# A Two-Helix Minibinder on a Roizmanbacteria Nucleotidyltransferase Domain

An arginine stood out on the target's surface, its long, positively charged side chain meeting both greasy and acidic partners from the binder. It belonged to a polymerase beta nucleotidyltransferase domain-containing protein from Candidatus Roizmanbacteria, and the binder was a 94-residue miniprotein. All the structures and binding effects described here came from computer prediction, with nothing measured at the bench.

The target sequence, possibly a single domain of the protein: MDSKILKQIELIGKSHNLDFVILHGSKVTGRSINPESDTDIAIYRKGGFETSEYTKLHSKFLELFGDEIDFKTLHRKNPLFLFEVIKDGQLLYGDEACYNDFIINILNRYRDIKPLLDLREKCLGKKNIQLQQLYA

The starting binder: SEERERRLRELRRQLRRLKRLMRRLLRLAAEFLEDVSASSSSSSDDDDDEEEEEEAASSKEDREYLEVLSRYAALLKAQIARAEEKLAELASSS

This is the structural model for those sequences.
Amino acid sequence: MDSKILKQIELIGKSHNLDFVILHGSKVTGRSINPESDTDIAIYRKGGFETSEYTKLHSKFLELFGDEIDFKTLHRKNPLFLFEVIKDGQLLYGDEACYNDFIINILNRYRDIKPLLDLREKCLGKKNIQLQQLYA
Amino acid sequence: SEERERRLRELRRQLRRLKRLMRRLLRLAAEFLEDVSASSSSSSDDDDDEEEEEEAASSKEDREYLEVLSRYAALLKAQIARAEEKLAELASSS
């Protein structure tokens, strides 16, 4: 990440009292098959954002990264989505302690739903086999 | 000196918080491994080839979750080491 861009992210984060900013997705891992992959940026602040403030933040990050940005908050997201974010997330700005606590909370939430996901997968597998047998 | 004492207190507080987070992460890892072990035992009931494919997918997700746990344990360990190093340096600098 360009140090000039990181400095700008710091200025935005302080101005809006962000707890942290995360880079995630294929650009973090370096495993992007498509060199035109979007830059995935996620932001967080305890208490959330008013719509007008979110719009201002979105505009500021668009100016910084251009049209290739996928910009989002981490509020009110399901555990499956949040796990994908933290799987390869890299802290660009913010409080390390807040970020670490967020990570552990997501890992707990994902673990809590894992048995239900495994059960659903088995049920879908059985239904598909039954359908294949019916149409044979 | 007063500044030095303030920095020491801040580092000690940071270190306590990081160690608490590490304990939470390690507890989560232990609980997950226990859950995975119990799940594997219950699946030995069915021995058909179709379940091998589903078990492989489940094993991949379990391995991926453990890899993420390991990654964040390493990050916390590094953060703790940095805080301990700074604390030792500041405490010895009279």
């Amino acid at each position: 990440m360009d140090s000039k861009i990181l400095k700008q992210i710091e200025l935005i984060g302080k101005s809006h009292n962000l707890d942290f900013v995360i880079l995630h997705g294929s650009k973090v891992t370096g495993r992007s098959i498509n060199p035109e992959s979007d830059t995935d940026i996620a932001i967080y602040r305890k208490g959330g954002f008013e719509t007008s403030e979110y719009t201002k933040l979105h505009s500021k990050f668009l100016e910084l990264f251009g049209d290739e940005i996928d910009f989002k908050t981490l509020h009110r997201k399901n555990p499956l989505f949040l796990f994908e974010v933290i799987k390869d997330g890299q802290l660009l700005y913010g409080d390390e302690a807040c970020y670490n606590d967020f990570i552990i909370n997501i890992l707990n939430r994902y673990r809590d739903i894992k048995p239900l996901l495994d059960l659903r997968e088995k049920c879908l597998g059985k239904k598909n086999i039954q359908l294949q047998q019916l149409y044979a | 000196s007063e500044e030095r004492e303030r920095r020491l207190r801040e580092l000690r507080r940071q270190l306590r918080r990081l160690k608490r987070l590490m304990r939470r992460l390690l507890r989560l890892a232990a609980e997950f491994l226990e859950d995975v072990s119990a799940s594997s035992s219950s699946s030995s009931d069915d021995d058909d080839d179709e379940e091998e494919e589903e078990e492989a997918a489940s094993s991949k997700e379990d391995r991926e979750y453990l890899e993420v746990l390991s990654r964040y344990a390493a990050l916390l360990k590094a953060q703790i080491a940095r805080a301990e190093e700074k604390l030792a340096e500041l405490a010895s600098s009279s």

That arginine was Arg111. The binder's first helix ran along the target from Ala97 past Ile104 to Arg111, while its second helix covered a neighbouring strip that included target Phe83, Ile86 and Tyr110. Each mutant carried one substitution in the binder and was compared with the parent sequence, meaning the best design up to that point.

## The central helix of the site and its flanks

The first mutant, Leu28Ile, came out level with the parent sequence in the prediction. Leucine had rested against target Leu107, Asn108 and Arg111, whereas isoleucine reached only Asn108. A hydrophobic side chain of the same size apparently served well enough, despite the smaller footprint. Leucine stayed.

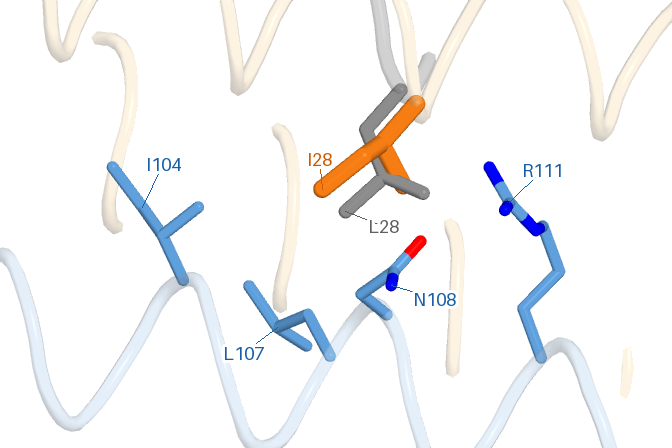
Leu28Ile beside target Ile104, Leu107, Asn108 and Arg111, with the old side chain gray, the new one orange and target residues blue. Only one of the repeated predictions is pictured each time, with dashes for its possible hydrogen bonds; the description keeps to bonds found in a majority of the models.

Asp62Trp was predicted to weaken binding severely. The aspartate had formed a salt bridge with target Lys114, and with tryptophan there the binder could not be placed reliably. Trading a small acid for a bulky ring probably suited this charged edge poorly, though lost charge and added size could not be told apart.

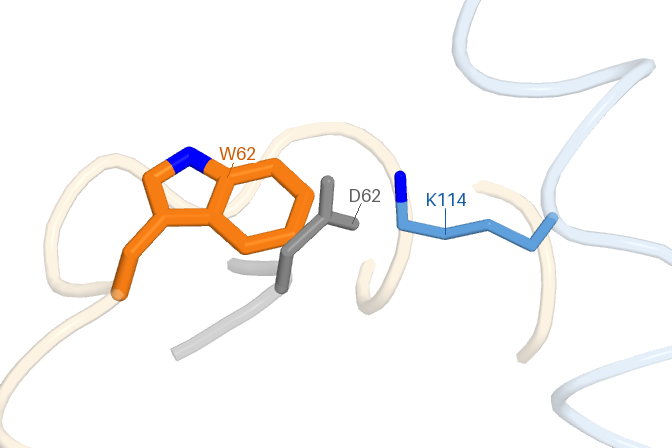
Asp62Trp laid onto the earlier design's pose, near target Lys114.

Arg71Lys was expected to enhance affinity. Arginine had donated hydrogen bonds to the backbone of target Ile86 and Gly89, where a helix gives way to a loop. Lysine kept those and added the backbone of Lys87, perhaps because its compact amino group fitted better among the carbonyls exposed at a helix end. Elsewhere, binder Leu18 and Leu21 settled against target Ala97, and binder Tyr65 reached Arg111. This mutant became the parent sequence.

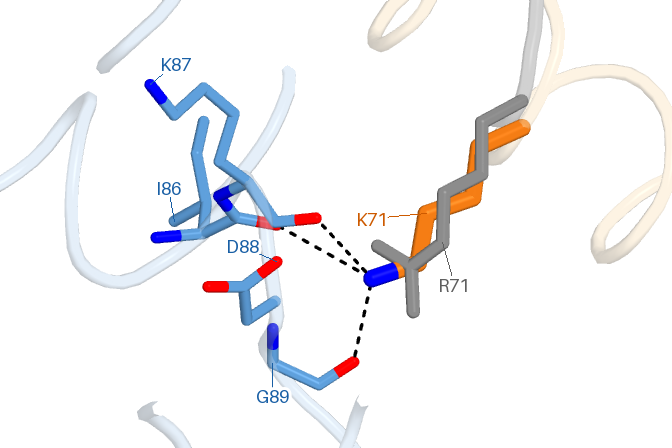
Arg71Lys with target Ile86, Lys87, Asp88 and Gly89.

With Leu18Ile, the design fell behind in the prediction. Leucine had touched target Ala97, but isoleucine, which branches closer to the backbone, found no lasting partner. Binder Leu21 also left Ala97, binder Arg17 lost a salt bridge with target Asp95, and binder Tyr65 slipped off Arg111. Leucine's shape seemed to help seat this end of the helix.

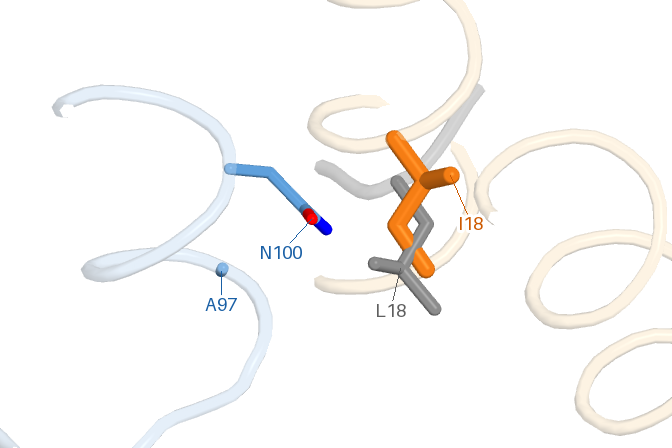
Leu18Ile near target Ala97 and Asn100.

Leu28Lys was expected to reduce affinity sharply. Where leucine had lain against target Leu107 and Asn108, lysine left the complex without a dependable arrangement. A positive charge beside a hydrophobic residue, and close to target Arg111, was a plausible cause.

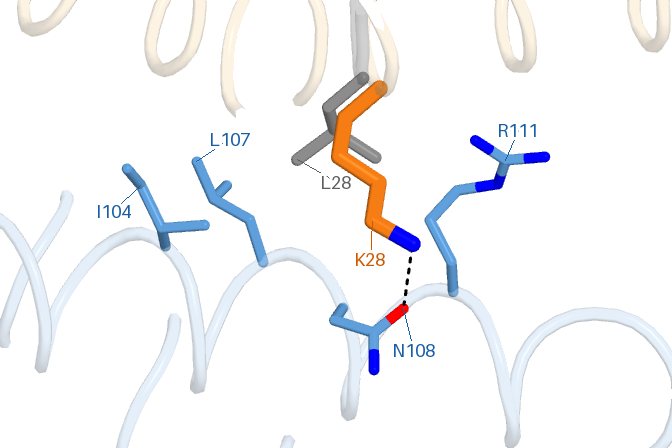
Leu28Lys with target Ile104, Leu107, Asn108 and Arg111.

The charge reversal Glu64Arg came out far behind in the prediction. Glutamate had paired with target Lys87 while sitting near the like-charged Glu84. Arginine did the opposite, pairing with Glu84 and approaching Lys87, and it also touched Phe83. The binder shifted, losing its leucine contacts with target Ala97 and the salt bridge from its Arg24 to target Asp101. The two possible pairings were evidently not interchangeable.

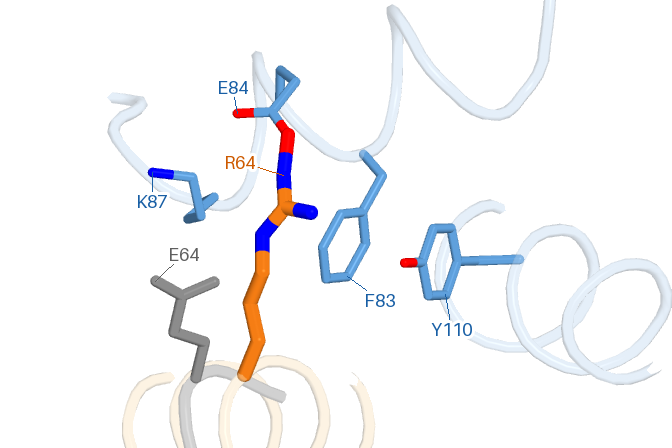
Glu64Arg with target Phe83, Glu84, Lys87 and Tyr110.

Leu28Asn was expected to hurt. Asparagine made a hydrogen bond with target Asn108 but gave up leucine's packing against that residue and Leu107. Taken with isoleucine and lysine, it suggested that position 28 preferred a hydrophobic side chain, and that a new hydrogen bond was poor compensation.

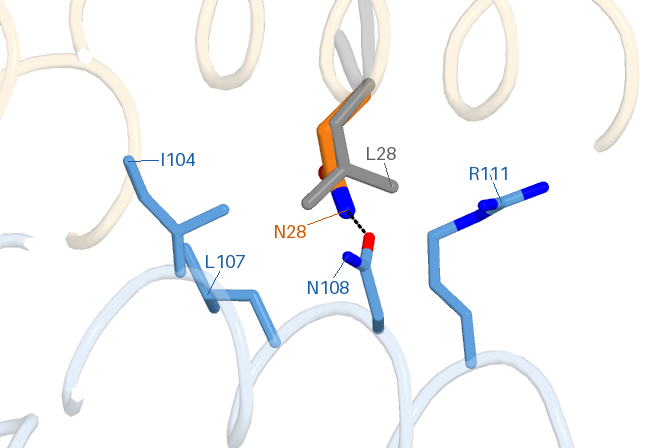
Leu28Asn with target Ile104, Leu107, Asn108 and Arg111.

## The outskirts of the interface

Glu50Ala left predicted binding essentially unchanged. The glutamate had brushed target Ile129 in the starting design, but in the parent sequence it had no consistent partner, and neither did alanine. Binder Tyr65 lost its touch on target Arg111 at no evident cost. Glutamate was retained.

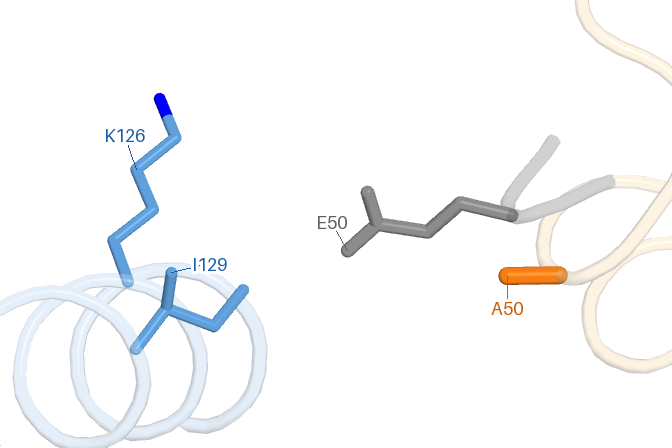
Glu50Ala near target Lys126 and Ile129.

For Arg17Gln, the prediction was much weaker binding. Arginine had formed a salt bridge with target Asp95 and leaned on Ala97. The mutant docked differently, with glutamine against target Ile104 instead. This suggested that the positive charge helped hold the first helix in register at the acidic end of the site.

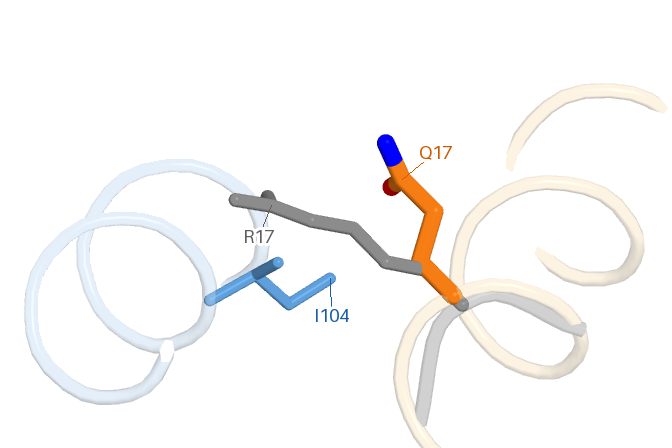
Arg17Gln and target Ile104, with the old binder laid onto the new pose.

Arg7Tyr came out ahead in the prediction. Neither arginine nor tyrosine made a persistent contact with the target, so direct interactions did not explain the gain. Farther along, binder Gln14 acquired a hydrogen bond to target Asp95, and binder Glu61 came to rest against target Lys114. The effect may have been indirect, and Tyr7 joined Lys71 in the parent sequence.

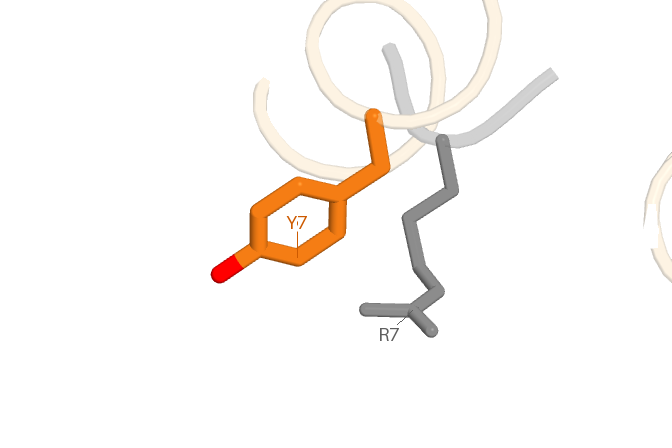
Arg7Tyr, with no target residue close enough to be drawn.

## The hydrophobic patches and their polar borders

Tyr65Glu was predicted to weaken binding drastically. The tyrosine had nestled among target Phe83, Leu107 and Tyr110 and hydrogen-bonded to the backbone of Leu107. With glutamate, no trustworthy binding mode emerged. A charged carboxylate was presumably a poor replacement for a ring on this aromatic and aliphatic surface.

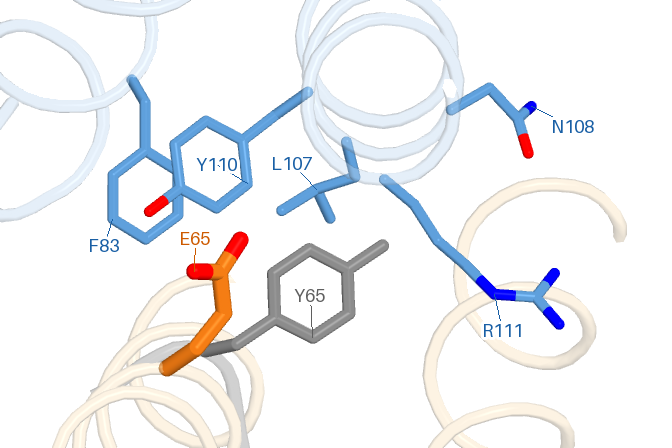
Tyr65Glu laid onto the earlier design's pose, among target Phe83, Leu107, Asn108, Tyr110 and Arg111.

Asp35Leu was expected to reduce affinity. The salt bridge with target Arg111 gave way to leucine packing on Lys114 and Pro115. Binder Phe32 and Asp62 engaged target Lys114 as binder Glu61 left it and moved near the like-charged target Glu121. The binder's Gln14 also lost target Asp95, and its Leu21 lost Asn100. The new packing apparently did not repay the lost charge pair and the rearrangement.

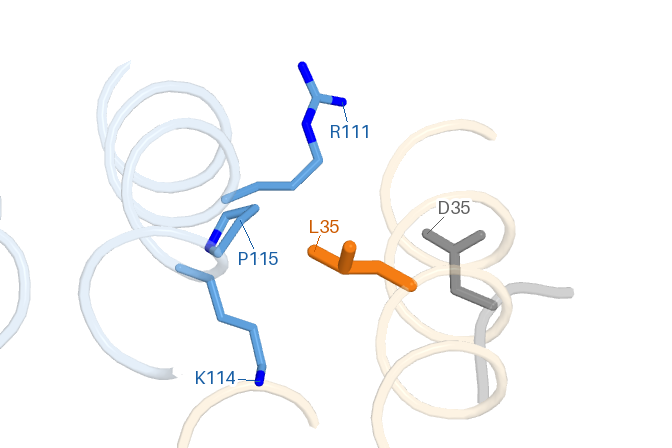
Asp35Leu with target Arg111, Lys114 and Pro115.

Leu21Tyr finished far behind in the prediction. Leucine had fitted among target Ala97, Asn100, Asp101 and Ile104. Tyrosine made hydrogen bonds to Asp101 and the Ala97 backbone but no longer touched Ile104. Although binder Leu69 picked up target Leu107, binder Gln14 and Arg17 both let go of Asp95, and binder Leu18 left Ala97. The ring was probably too large, prying this stretch of helix away.

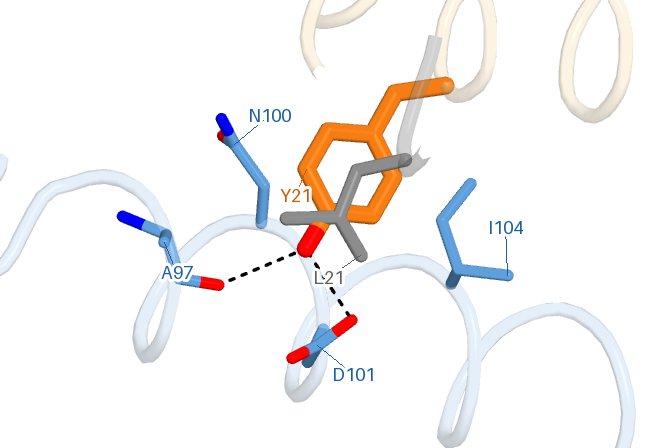
Leu21Tyr among target Ala97, Asn100, Asp101 and Ile104.

Tyr65Gln was expected to hurt badly. Tyrosine's contacts with target Phe83, Leu107 and Tyr110 again gave way to a complex that could not be modelled with confidence. Since glutamine is neutral, charge alone was unlikely to explain the glutamate result, and the missing ring looked like the shared problem.

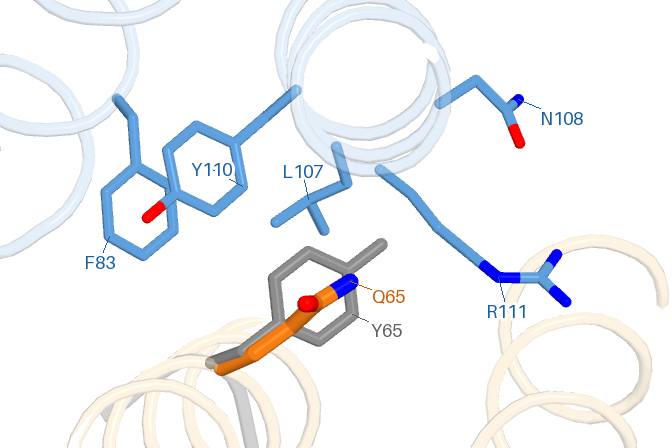
Tyr65Gln laid onto the earlier design's pose, among target Phe83, Leu107, Asn108, Tyr110 and Arg111.

Leu76Gln was predicted to strengthen binding. Both side chains lay against target Asn100, and glutamine made no new hydrogen bond there. Binder Leu18, however, extended to target Glu96, and binder Lys71 recovered a hydrogen bond to the Ile86 backbone that had lapsed. A neutral amide may have suited its polar neighbour better, though the local contacts did not show why. Gln76 was carried into the parent sequence.

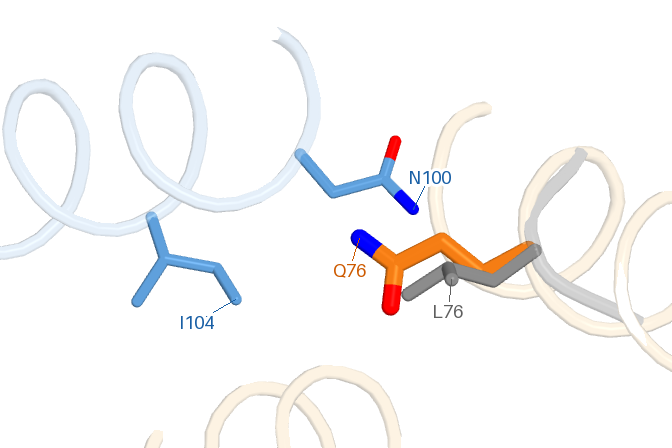
Leu76Gln near target Asn100 and Ile104.

Tyr65Phe made no appreciable difference to predicted affinity. Phenylalanine preserved the packing against target Phe83, Leu107, Tyr110 and Arg111, losing only the hydrogen bond to the Leu107 backbone. This singled out the hydroxyl as dispensable and supported the ring as the important feature. The parent sequence kept tyrosine.

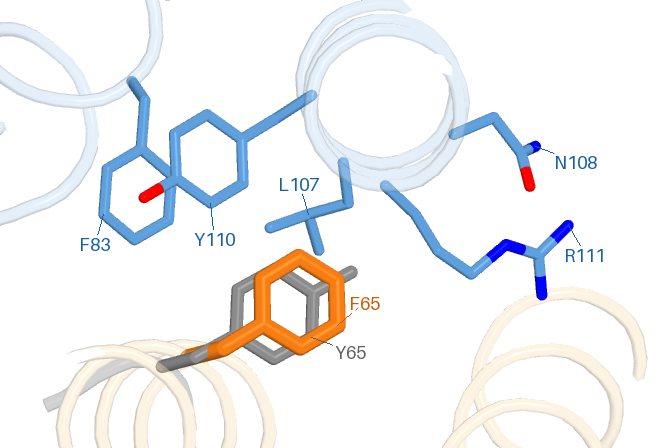
Tyr65Phe among target Phe83, Leu107, Asn108, Tyr110 and Arg111.

## The acidic and basic ends of the central helix

Leu18Tyr came out behind in the prediction. Leucine had spanned target Glu96 and Ala97, while tyrosine held only Ala97. Hydrogen bonds from binder Gln14 to target Asp95 and from binder Lys71 to the Ile86 backbone disappeared too. As with isoleucine, the result pointed to a need for leucine's particular shape.

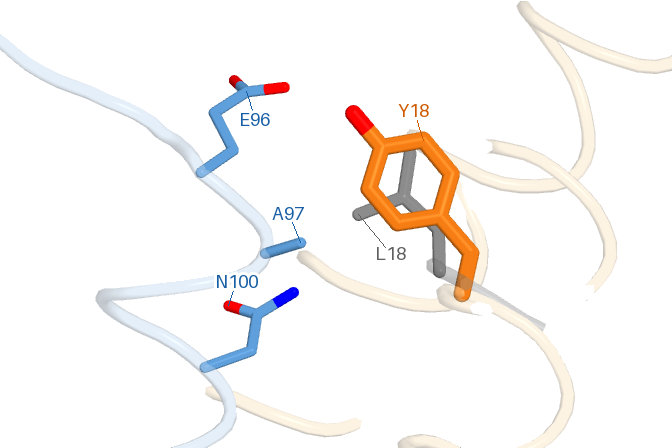
Leu18Tyr near target Glu96, Ala97 and Asn100.

Gln76Glu was expected to cause a large drop in affinity. Glutamine had rested on target Asn100, but its charged counterpart yielded no convincing complex. The two are nearly identical in shape, and leucine had also been accommodated, so charge was the likely culprit. A carboxylate may have been costly to bury here, on a stretch of target that already carried Glu96 and Asp101.

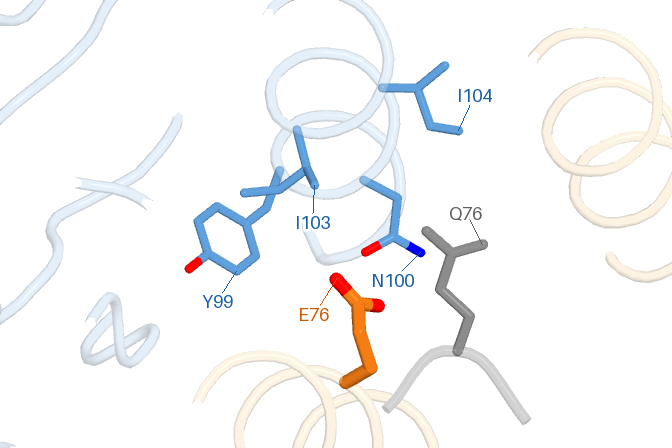
Gln76Glu laid onto the earlier design's pose, near target Tyr99, Asn100, Ile103 and Ile104.

Glu31Gln was expected neither to help nor to hurt. The salt bridge with target Arg111 became a simple packing contact. Binder Asp35 still paired with that arginine, which may be why this charge could be spared. Glutamate remained.

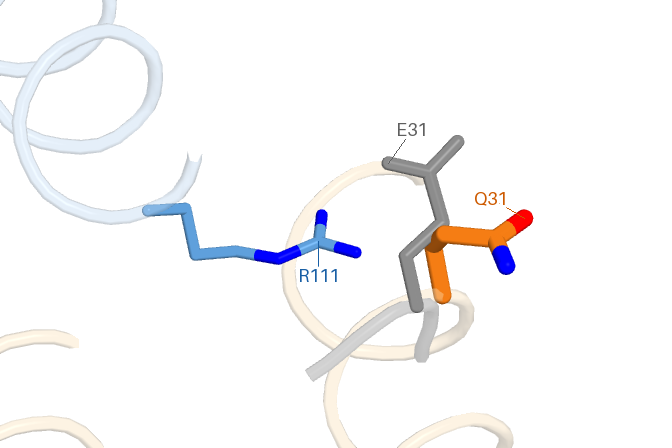
Glu31Gln beside target Arg111.

## The whole interface

The best design overall combined Arg71Lys, Arg7Tyr and Leu76Gln. It came out far ahead of the starting binder in the prediction, with a confidently modelled interface.

Its sequence: SEERERYLRELRRQLRRLKRLMRRLLRLAAEFLEDVSASSSSSSDDDDDEEEEEEAASSKEDREYLEVLSKYAALQKAQIARAEEKLAELASSS

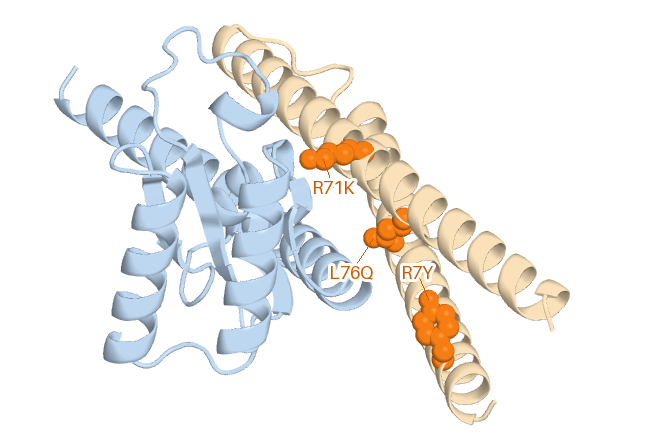
The final complex, with the target pale blue, the binder pale orange and side chains that differ from the start as orange spheres.

The predictions favored an aromatic ring at binder position 65, either tyrosine or phenylalanine, against target Phe83, Leu107 and Tyr110. Along the first helix they favored aliphatic side chains: leucine at 18 and 21, over the target stretch from Glu96 to Ile104, and leucine or isoleucine at 28, beside target Asn108. Binder Val68 and Tyr72 also covered the surface around target Ile86, although neither was varied.

Around that core, the predictions favored matched charges, with binder Arg17 facing target Asp95, Glu64 facing Lys87, and Asp35 facing Arg111. They preferred lysine at binder position 71 for the backbone from target Ile86 to Gly89, and neutral glutamine at 76 beside target Asn100. Tyrosine at position 7 was favored for reasons that remained unclear, while positions 31 and 50 tolerated the neutral replacements tried.

The things to avoid, according to the predictions, were polar or charged side chains at binder positions 28 and 65, bulky rings at 18, 21 and 62, early branching at 18, an acid at 76, and loss or reversal of the charges at 17, 35 and 64. New hydrogen bonds did not make up for lost hydrophobic fit in the modelled complexes.